# Fitting a nanobody to dynein light chain 2

This site on dynein light chain 2 poses a mixed chemical problem. Its strands present both nonpolar side chains and polar backbone, while a neighboring helix carries charges. A binder must make up for the water it displaces from each kind of surface.

Target sequence: MSDRKAVIKNADMSEDMQQDAVDCATQAMEKYNIEKDIAAYIKKEFDKKYNPTWHCIVGRNFGSYVTHETKHFIYFYLGQVAILLFKSG

Starting nanobody (VHH): DVQLVESGGGLVQPGGSLRLSCVASGFTISKYFMGWVRQAPGKGLEWVSYILPSGFTLYADSVEGRFAISRDNAKNTLYLQMNRLKPEDTAVYYCAKEYSEEVLVLGSPDFIAGQGTQVTVSS

Structure prediction before any mutation:
């Protein structure tokens, strides 16, 4: 049973898409232990479902994050892992 | 061979500015996540800023609004403009090349860096 808590810090996308991002990250963390593989899974799933090109950035405890290019993005924590997922183009 | 050469560090007063440069060879910087990480005396590595292949930029909260990352693809050179410097910014600054072209893992030590350039902010 996963104890990971999802906390959305900032988002510019529909609530349905935000839930998909959280669900996708949850699936990725159940499947992979290495952060690079987790990030790759999320990016590839969003490219499939919502069209390219998505970028996924993963880190632990990387603090506040501020982006100057704010199109179709979500920044959230799942447990101690911070995830930024956004679309360029 | 992949090489990164940082320069532009120095001693500066609080409130001052510096521009760091990182000349890359052996690869095309625009194809990779490129960034700056720093190491303060006695501390671990701290990511500072990244620029993605798309041109999208990221900043750590501690430097947002004061630092600006950029690149000149024709010169294969990465830059960090540092303004309103504080004593807390004192560190060795490294230019970082990530291995992945698709994803970024912040805080991972798994990157290629140069020798670093010392920035000292002191009265």
């Amino acid at each position: 049973m996963s104890d990971r808590k999802a906390v959305i810090k900032n988002a510019d996308m529909s609530e349905d898409m935000q839930q998909d991002a959280v669900d996708c990250a949850t699936q990725a963390m159940e499947k992979y232990n290495i952060e690079k593989d987790i990030a790759a899974y999320i990016k590839k799933e969003f490219d499939k479902k919502y069209n390219p090109t998505w970028h996924c950035i993963v880190g632990r405890n990387f603090g506040s994050y501020v982006t100057h290019e704010t199109k179709h993005f979500i920044y959230f924590y799942l447990g101690q892992v911070a995830i930024l997922l956004f679309k360029s183009g | 061979d992949v090489q990164l050469v940082e320069s532009g560090g120095g001693l500066v007063q609080p409130g001052g500015s510096l521009r760091l440069s990182c000349v890359a060879s052996g690869f095309t910087i625009s194809k990779y996540f490129m960034g700056w990480v720093r190491q303060a005396p006695g501390k671990g590595l701290e990511w500072v800023s990244y620029i993605l292949p798309s041109g999208f930029t990221l900043y750590a909260d501690s430097v947002e609004g004061r630092f600006a990352i950029s690149r000149d693809n024709a010169k294969n050179t990465l830059y960090l403009q540092m303004n309103r410097l504080k004593p807390e910014d004192t560190a060795v600054y490294y230019c970082a090349k990530e291995y992945s072209e698709e994803v970024l893992v912040l805080g991972s030590p798994d990157f290629i860096a140069g020798q670093g350039t010392q920035v000292t902010v002191s009265s």

Numbering is sequential along each chain and follows no antibody scheme. Each trial edits the binder and is compared with the working design, the best variant so far. However plausible they look, all structures and binding effects here are computed, not measured.

## Trial 1: F56R+V105Q

Binder F56, in CDR2, rests against target Y65, T67 and F86, while binder V105, in CDR3, touches E35 and K36 on the target's helix. Following F56R+V105Q, predicted binding is reduced. The variant has no reliable pose. Placing a charge among aromatic rings may be costly, but either edit could be responsible.

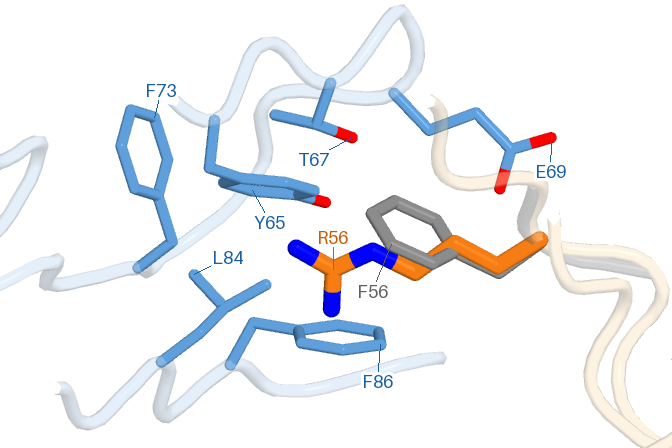
F56R, laid onto the earlier pose near target Y65, T67 and F86, with the old side chain gray, the new one orange and target residues blue. Here and below, any dashes link polar atoms that lie close in one sampled model; the text goes by what most predictions agree on, which may be fewer bonds.

## Trial 2: L52V+F56Y

Binder L52 contacts target I57 and shares target F86 with binder F56. The predicted change in binding for L52V+F56Y is a decrease. The new contacts are uncertain, though valine may fall short of the surface, or tyrosine may bury an unpaired hydroxyl.

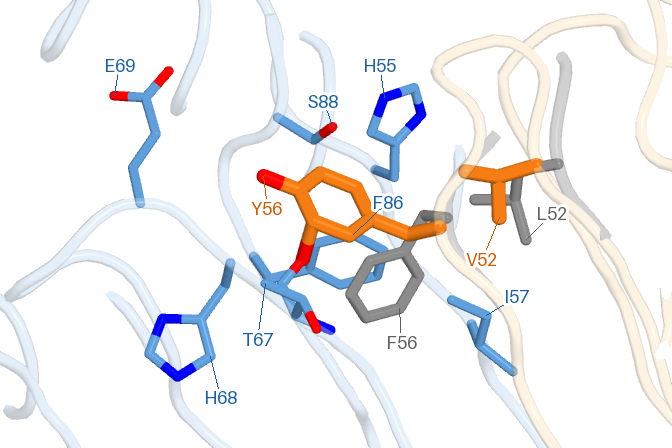
L52V+F56Y beside target I57, T67 and F86.

## Trial 3: V103G

Binder V103 lies against A39 on the target's helix. Provided V103G is present, the binder's hold is expected to loosen. No dependable pose emerges. Glycine removes a nonpolar side chain and frees the backbone, and either effect could hurt.

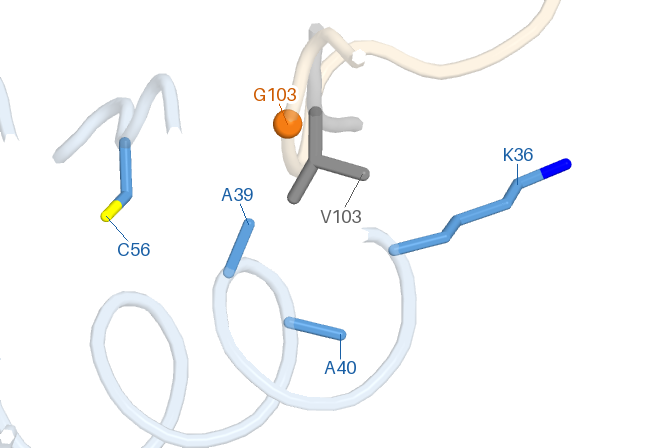
V103G near target K36, A39 and A40.

## Trial 4: S54G+V103G

Binder S54 only grazes target S88, and binder V103 again starts on target A39. The S54G+V103G variant shows reduced predicted binding. Its placement is unclear. Since V103G is unfavorable alone, this says little about S54G.

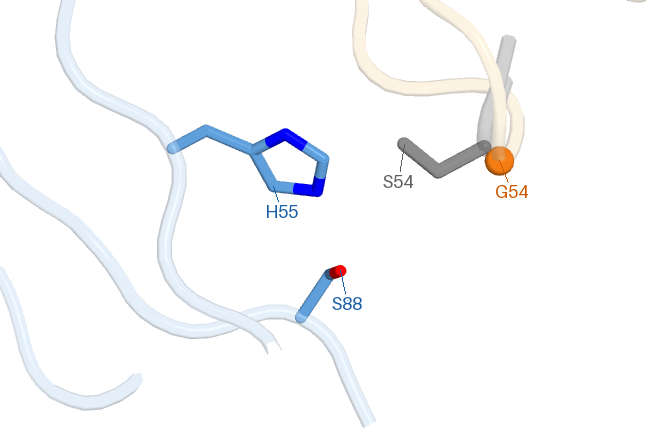
S54G, laid onto the earlier pose near target H55 and S88.

## Trial 5: K31N+F56Q

Binder K31, in CDR1, has no steady contact, whereas binder F56 meets target Y65, T67 and F86. Following K31N+F56Q, modelled binding weakens. No trustworthy pose results, but losing the aromatic ring seems the likelier cause. The starting sequence remains the working design.

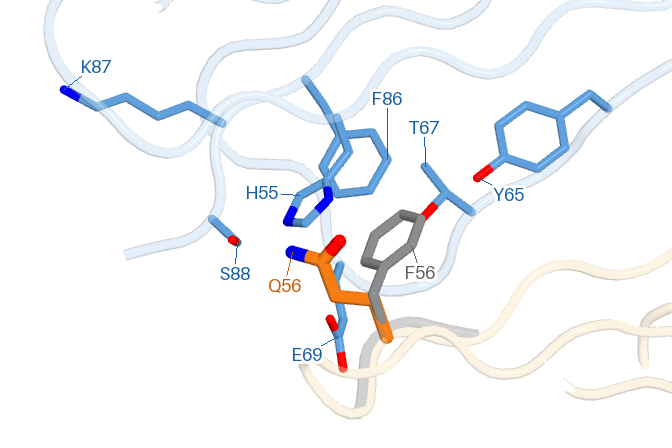
F56Q, laid onto the earlier pose near target Y65, T67 and F86.

## Trial 6: G55F

Binder G55, in CDR2, makes no lasting contact with the target. For G55F, the computed change in binding is an increase, and the edit is kept.

The new ring lies against target H68 and E69. Binder S54 also gains target F86 and binder F56 gains target F73, although binder L58 leaves target I57. Burying more surface probably explains the benefit.

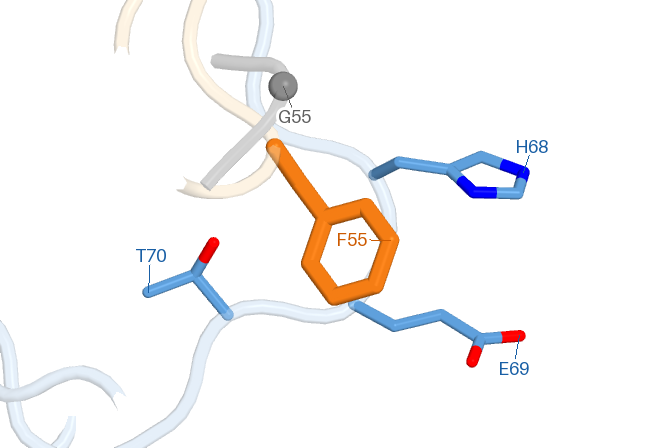
G55F near target H68, E69 and T70, with the old binder laid onto the new pose.

## Trial 7: E102L

Binder E102, in CDR3, lies along target K43 and forms a salt bridge with it, while its backbone hydrogen-bonds to that of target C56. With E102L present, the hold is predicted to loosen greatly. The variant cannot be placed reliably. Leucine cannot pair with lysine's positive charge, so the missing carboxylate is the likely cause.

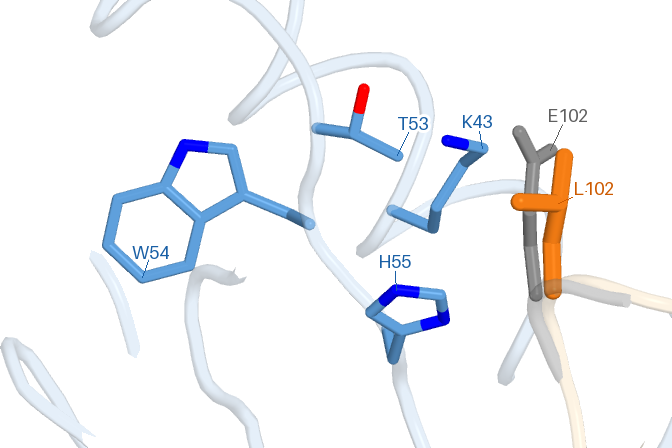
E102L near target K43, T53 and H55.

## Trial 8: F56Y+E102Q

Binder F56 now sits among target Y65, T67, T70, F73, L84 and F86, and binder E102 pairs with target K43. The F56Y+E102Q variant shows sharply reduced predicted binding. Its contacts are unresolved. Glutamine keeps glutamate's shape without its charge, which fits a need for the salt bridge, but the added tyrosine hydroxyl may share the blame.

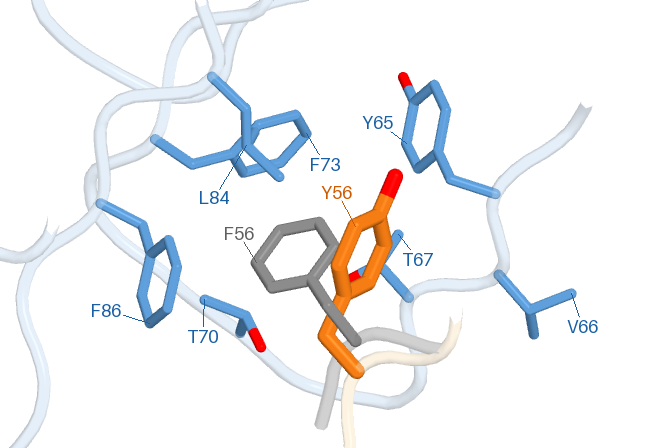
F56Y, laid onto the earlier pose among target Y65, F73, L84 and F86.

## Trial 9: T57L+E102D

Binder T57 pairs backbone to backbone with target V66, while binder E102 engages target K43 and C56. Following T57L+E102D, predicted binding is enhanced, and both edits carry forward.

Binder L57 keeps the backbone bond and adds packing against target V66. Binder D102 preserves the salt bridge and backbone bond, though binder Y59 loses its bond to target G63. Extra nonpolar contact or a shorter, less flexible acid could account for the gain.

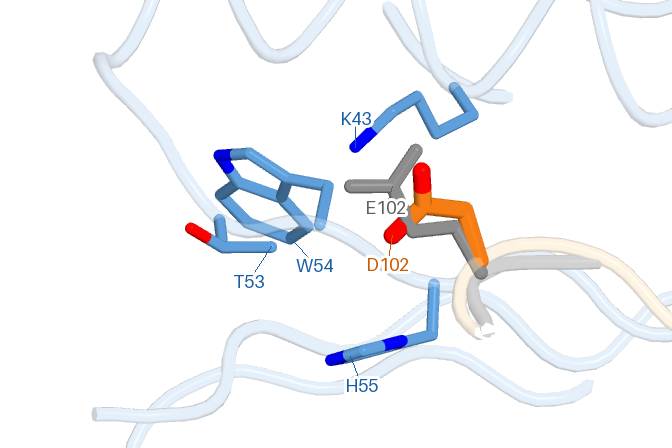
E102D near target K43, W54 and H55.

## Trial 10: V103L+V105L

Both binder valines face the helix, V103 at target A39 and V105 at target E35 and K36. The predicted effect of V103L+V105L is a large decrease in binding.

Binder L103 merely brushes target C56, and binder L105 retains only target K36. CDR2 contacts shift too, with binder L57 trading its backbone partner from target V66 to Y65. Extra bulk at one or both positions may displace the binder.

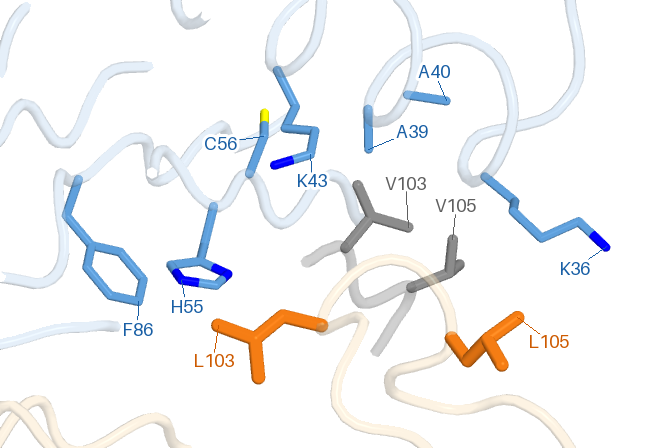
V103L+V105L near target K36, A39 and C56.

## Trial 11: S30R+P53I+E101H

Binder S30 has no steady partner. Binder P53 touches target H55, to which binder E101 makes a backbone hydrogen bond. Provided S30R+P53I+E101H is present, the hold is expected to tighten, so all three join the working design.

The edited positions keep their previous contact patterns. Elsewhere, binder L58 gains target F62, and binder D61 loses a hydrogen bond to target N61. These contacts do not clearly explain the improvement.

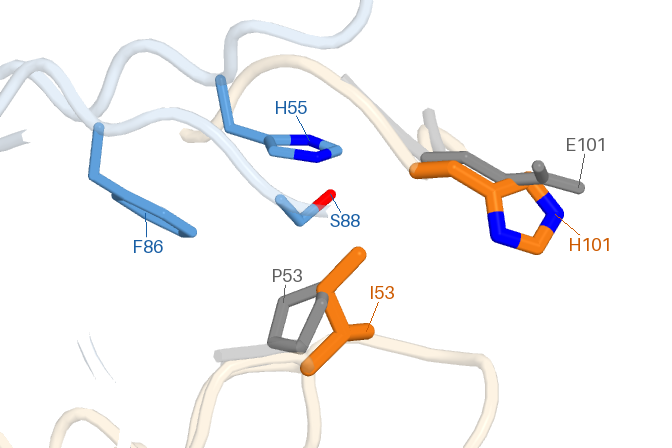
P53I+E101H near target H55, F86 and S88.

## Trial 12: I53V+F55G+L57P

Binder I53 touches target H55, binder F55 skims target V66, T67 and H68, and binder L57 bonds to the backbone of target V66. The I53V+F55G+L57P variant shows much weaker predicted binding. No convincing pose is found. Proline lacks an amide hydrogen and may disrupt strand pairing, while F55G undoes a favorable edit, but the effects cannot be separated.

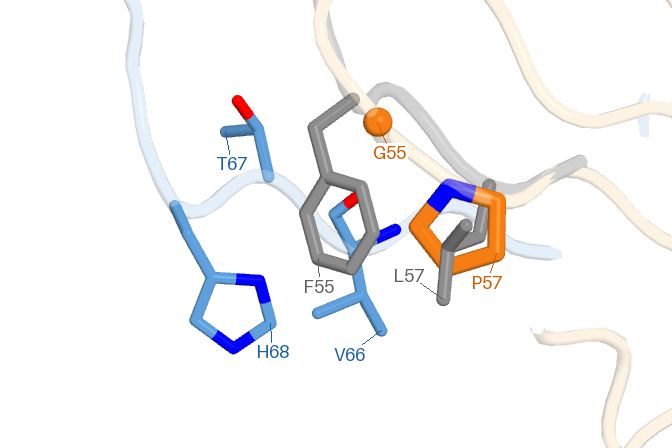
F55G+L57P, laid onto the earlier pose near target V66, T67 and H68.

## Trial 13: D110Q

Binder D110, late in CDR3, forms a salt bridge with target K36. Following D110Q, computed binding is reduced. Glutamine hardly reaches the lysine, and binder F33 loses contact with target I57. Loss of the charge pair is the simplest interpretation.

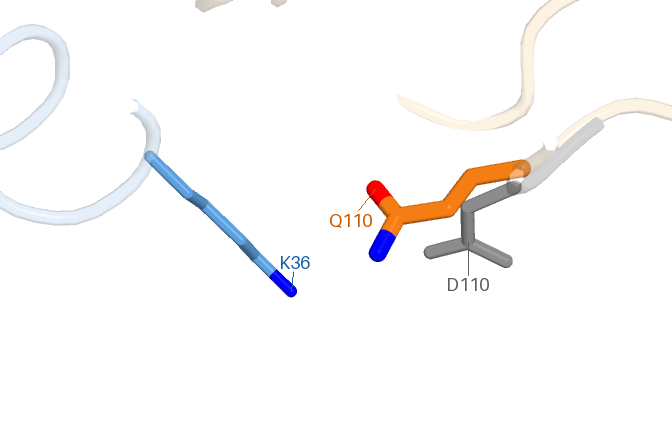
D110Q beside target K36.

## Trial 14: L57F+Y59K

Binder L57 pairs with the backbone of target V66, and binder Y59 with that of target G63 and S64. For L57F+Y59K, the modelled change in binding is a steep decrease.

Binder F57 keeps its bond and reaches target H68, but binder K59 bonds only to target S64. Binder L58 loses target F62, and binder E64 loses target S64. Poorer contact along this strand may outweigh what the new ring adds.

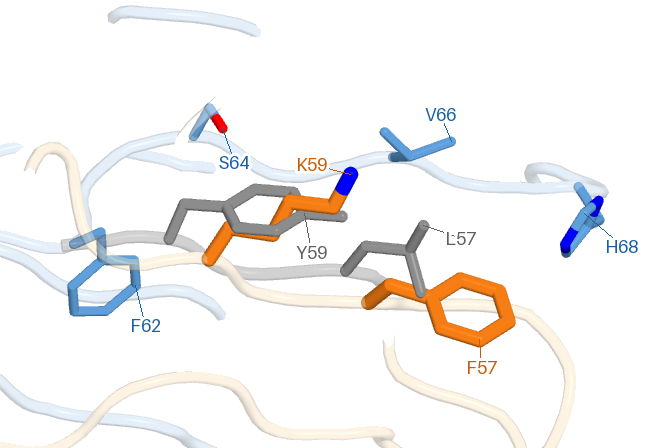
L57F+Y59K near target F62, S64, V66 and H68.

## Trial 15: I53F+S54G

Binder I53 rests on target H55, and binder S54 on target F86. With I53F+S54G present, the hold is predicted to tighten, and both edits are kept.

Binder F53 spans target H55 and F86. Binder G54 and F55 form backbone hydrogen bonds with target T67, and the latter also gains target T70. Binder F56 gives up target Y65 and T67, and binder F33 loses target I57. Glycine may let the loop settle while the larger ring fills space, although neither edit is tested alone.

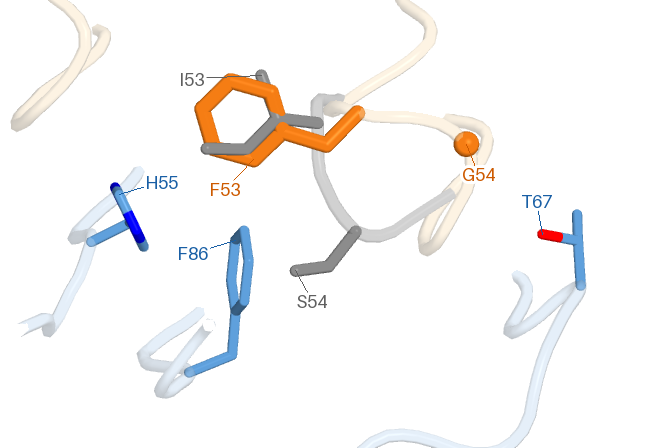
I53F+S54G near target H55, T67 and F86, with the old binder laid onto the new pose.

## Trial 16: F55H+Y59D+D102Y

Binder F55 covers target T70, F86 and S88, binder Y59 leans on target Y65, and binder D102 pairs with target K43. The F55H+Y59D+D102Y variant shows reduced predicted binding.

All three positions keep their backbone bonds. Binder H55 hydrogen-bonds to target H68 and T70 but leaves target F86, and binder D59 no longer touches target Y65. Binder Y102 contacts target K43 and T53 without a salt bridge. The added hydrogen bonds apparently fail to repay the lost packing and charge pairing.

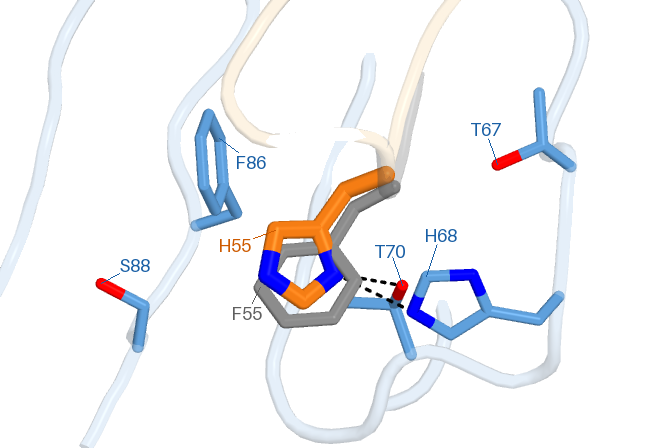
F55H near target T67, H68, T70 and F86.

## What the target wants

The best design is that of trial 15, which differs from the start by S30R+P53F+S54G+G55F+T57L+E101H+E102D and is predicted to bind far better.

Final sequence: DVQLVESGGGLVQPGGSLRLSCVASGFTIRKYFMGWVRQAPGKGLEWVSYILFGFFLLYADSVEGRFAISRDNAKNTLYLQMNRLKPEDTAVYYCAKEYSHDVLVLGSPDFIAGQGTQVTVSS

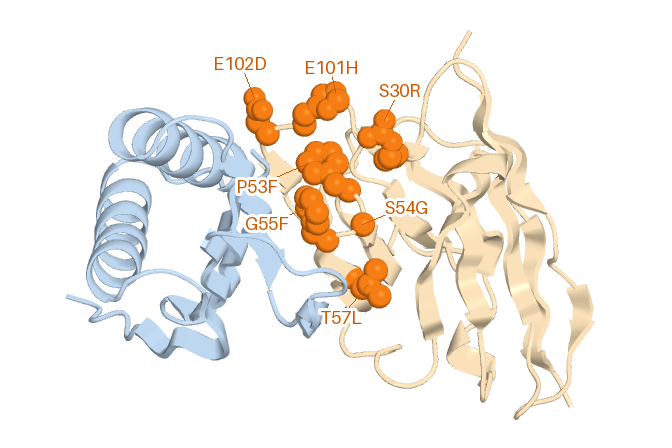
The final complex, with the target pale blue, the binder pale orange and side chains that differ from the start as orange spheres.

The predictions favor a binder that pairs with the target's backbone. Binder D102, L104 and L106 bond to target C56 and V58, while binder F55, L57 and Y59 bond to target T67, Y65 and G63, respectively.

Around these bonds, they favor phenylalanine at binder positions 53, 55 and 56, clustered about target F86, with glycine at 54 and leucine at 57. Binder W47, L52, L58, L104 and L106 supply nonpolar cover for target I57 and F62. Against the helix, the preference is for compact valines at binder 103 and 105 and an acid at 102 facing target K43. Aspartate is also preferred to glutamine at binder 110, although its salt bridge to target K36 is not among the final pose's contacts.

The predictions argue against neutralizing those acids or cutting binder 103 down to glycine. On the less direct evidence of combined edits, they also discourage enlarging both valines, adding polar groups at binder 56, placing proline at 57 and replacing binder Y59 with a charged residue.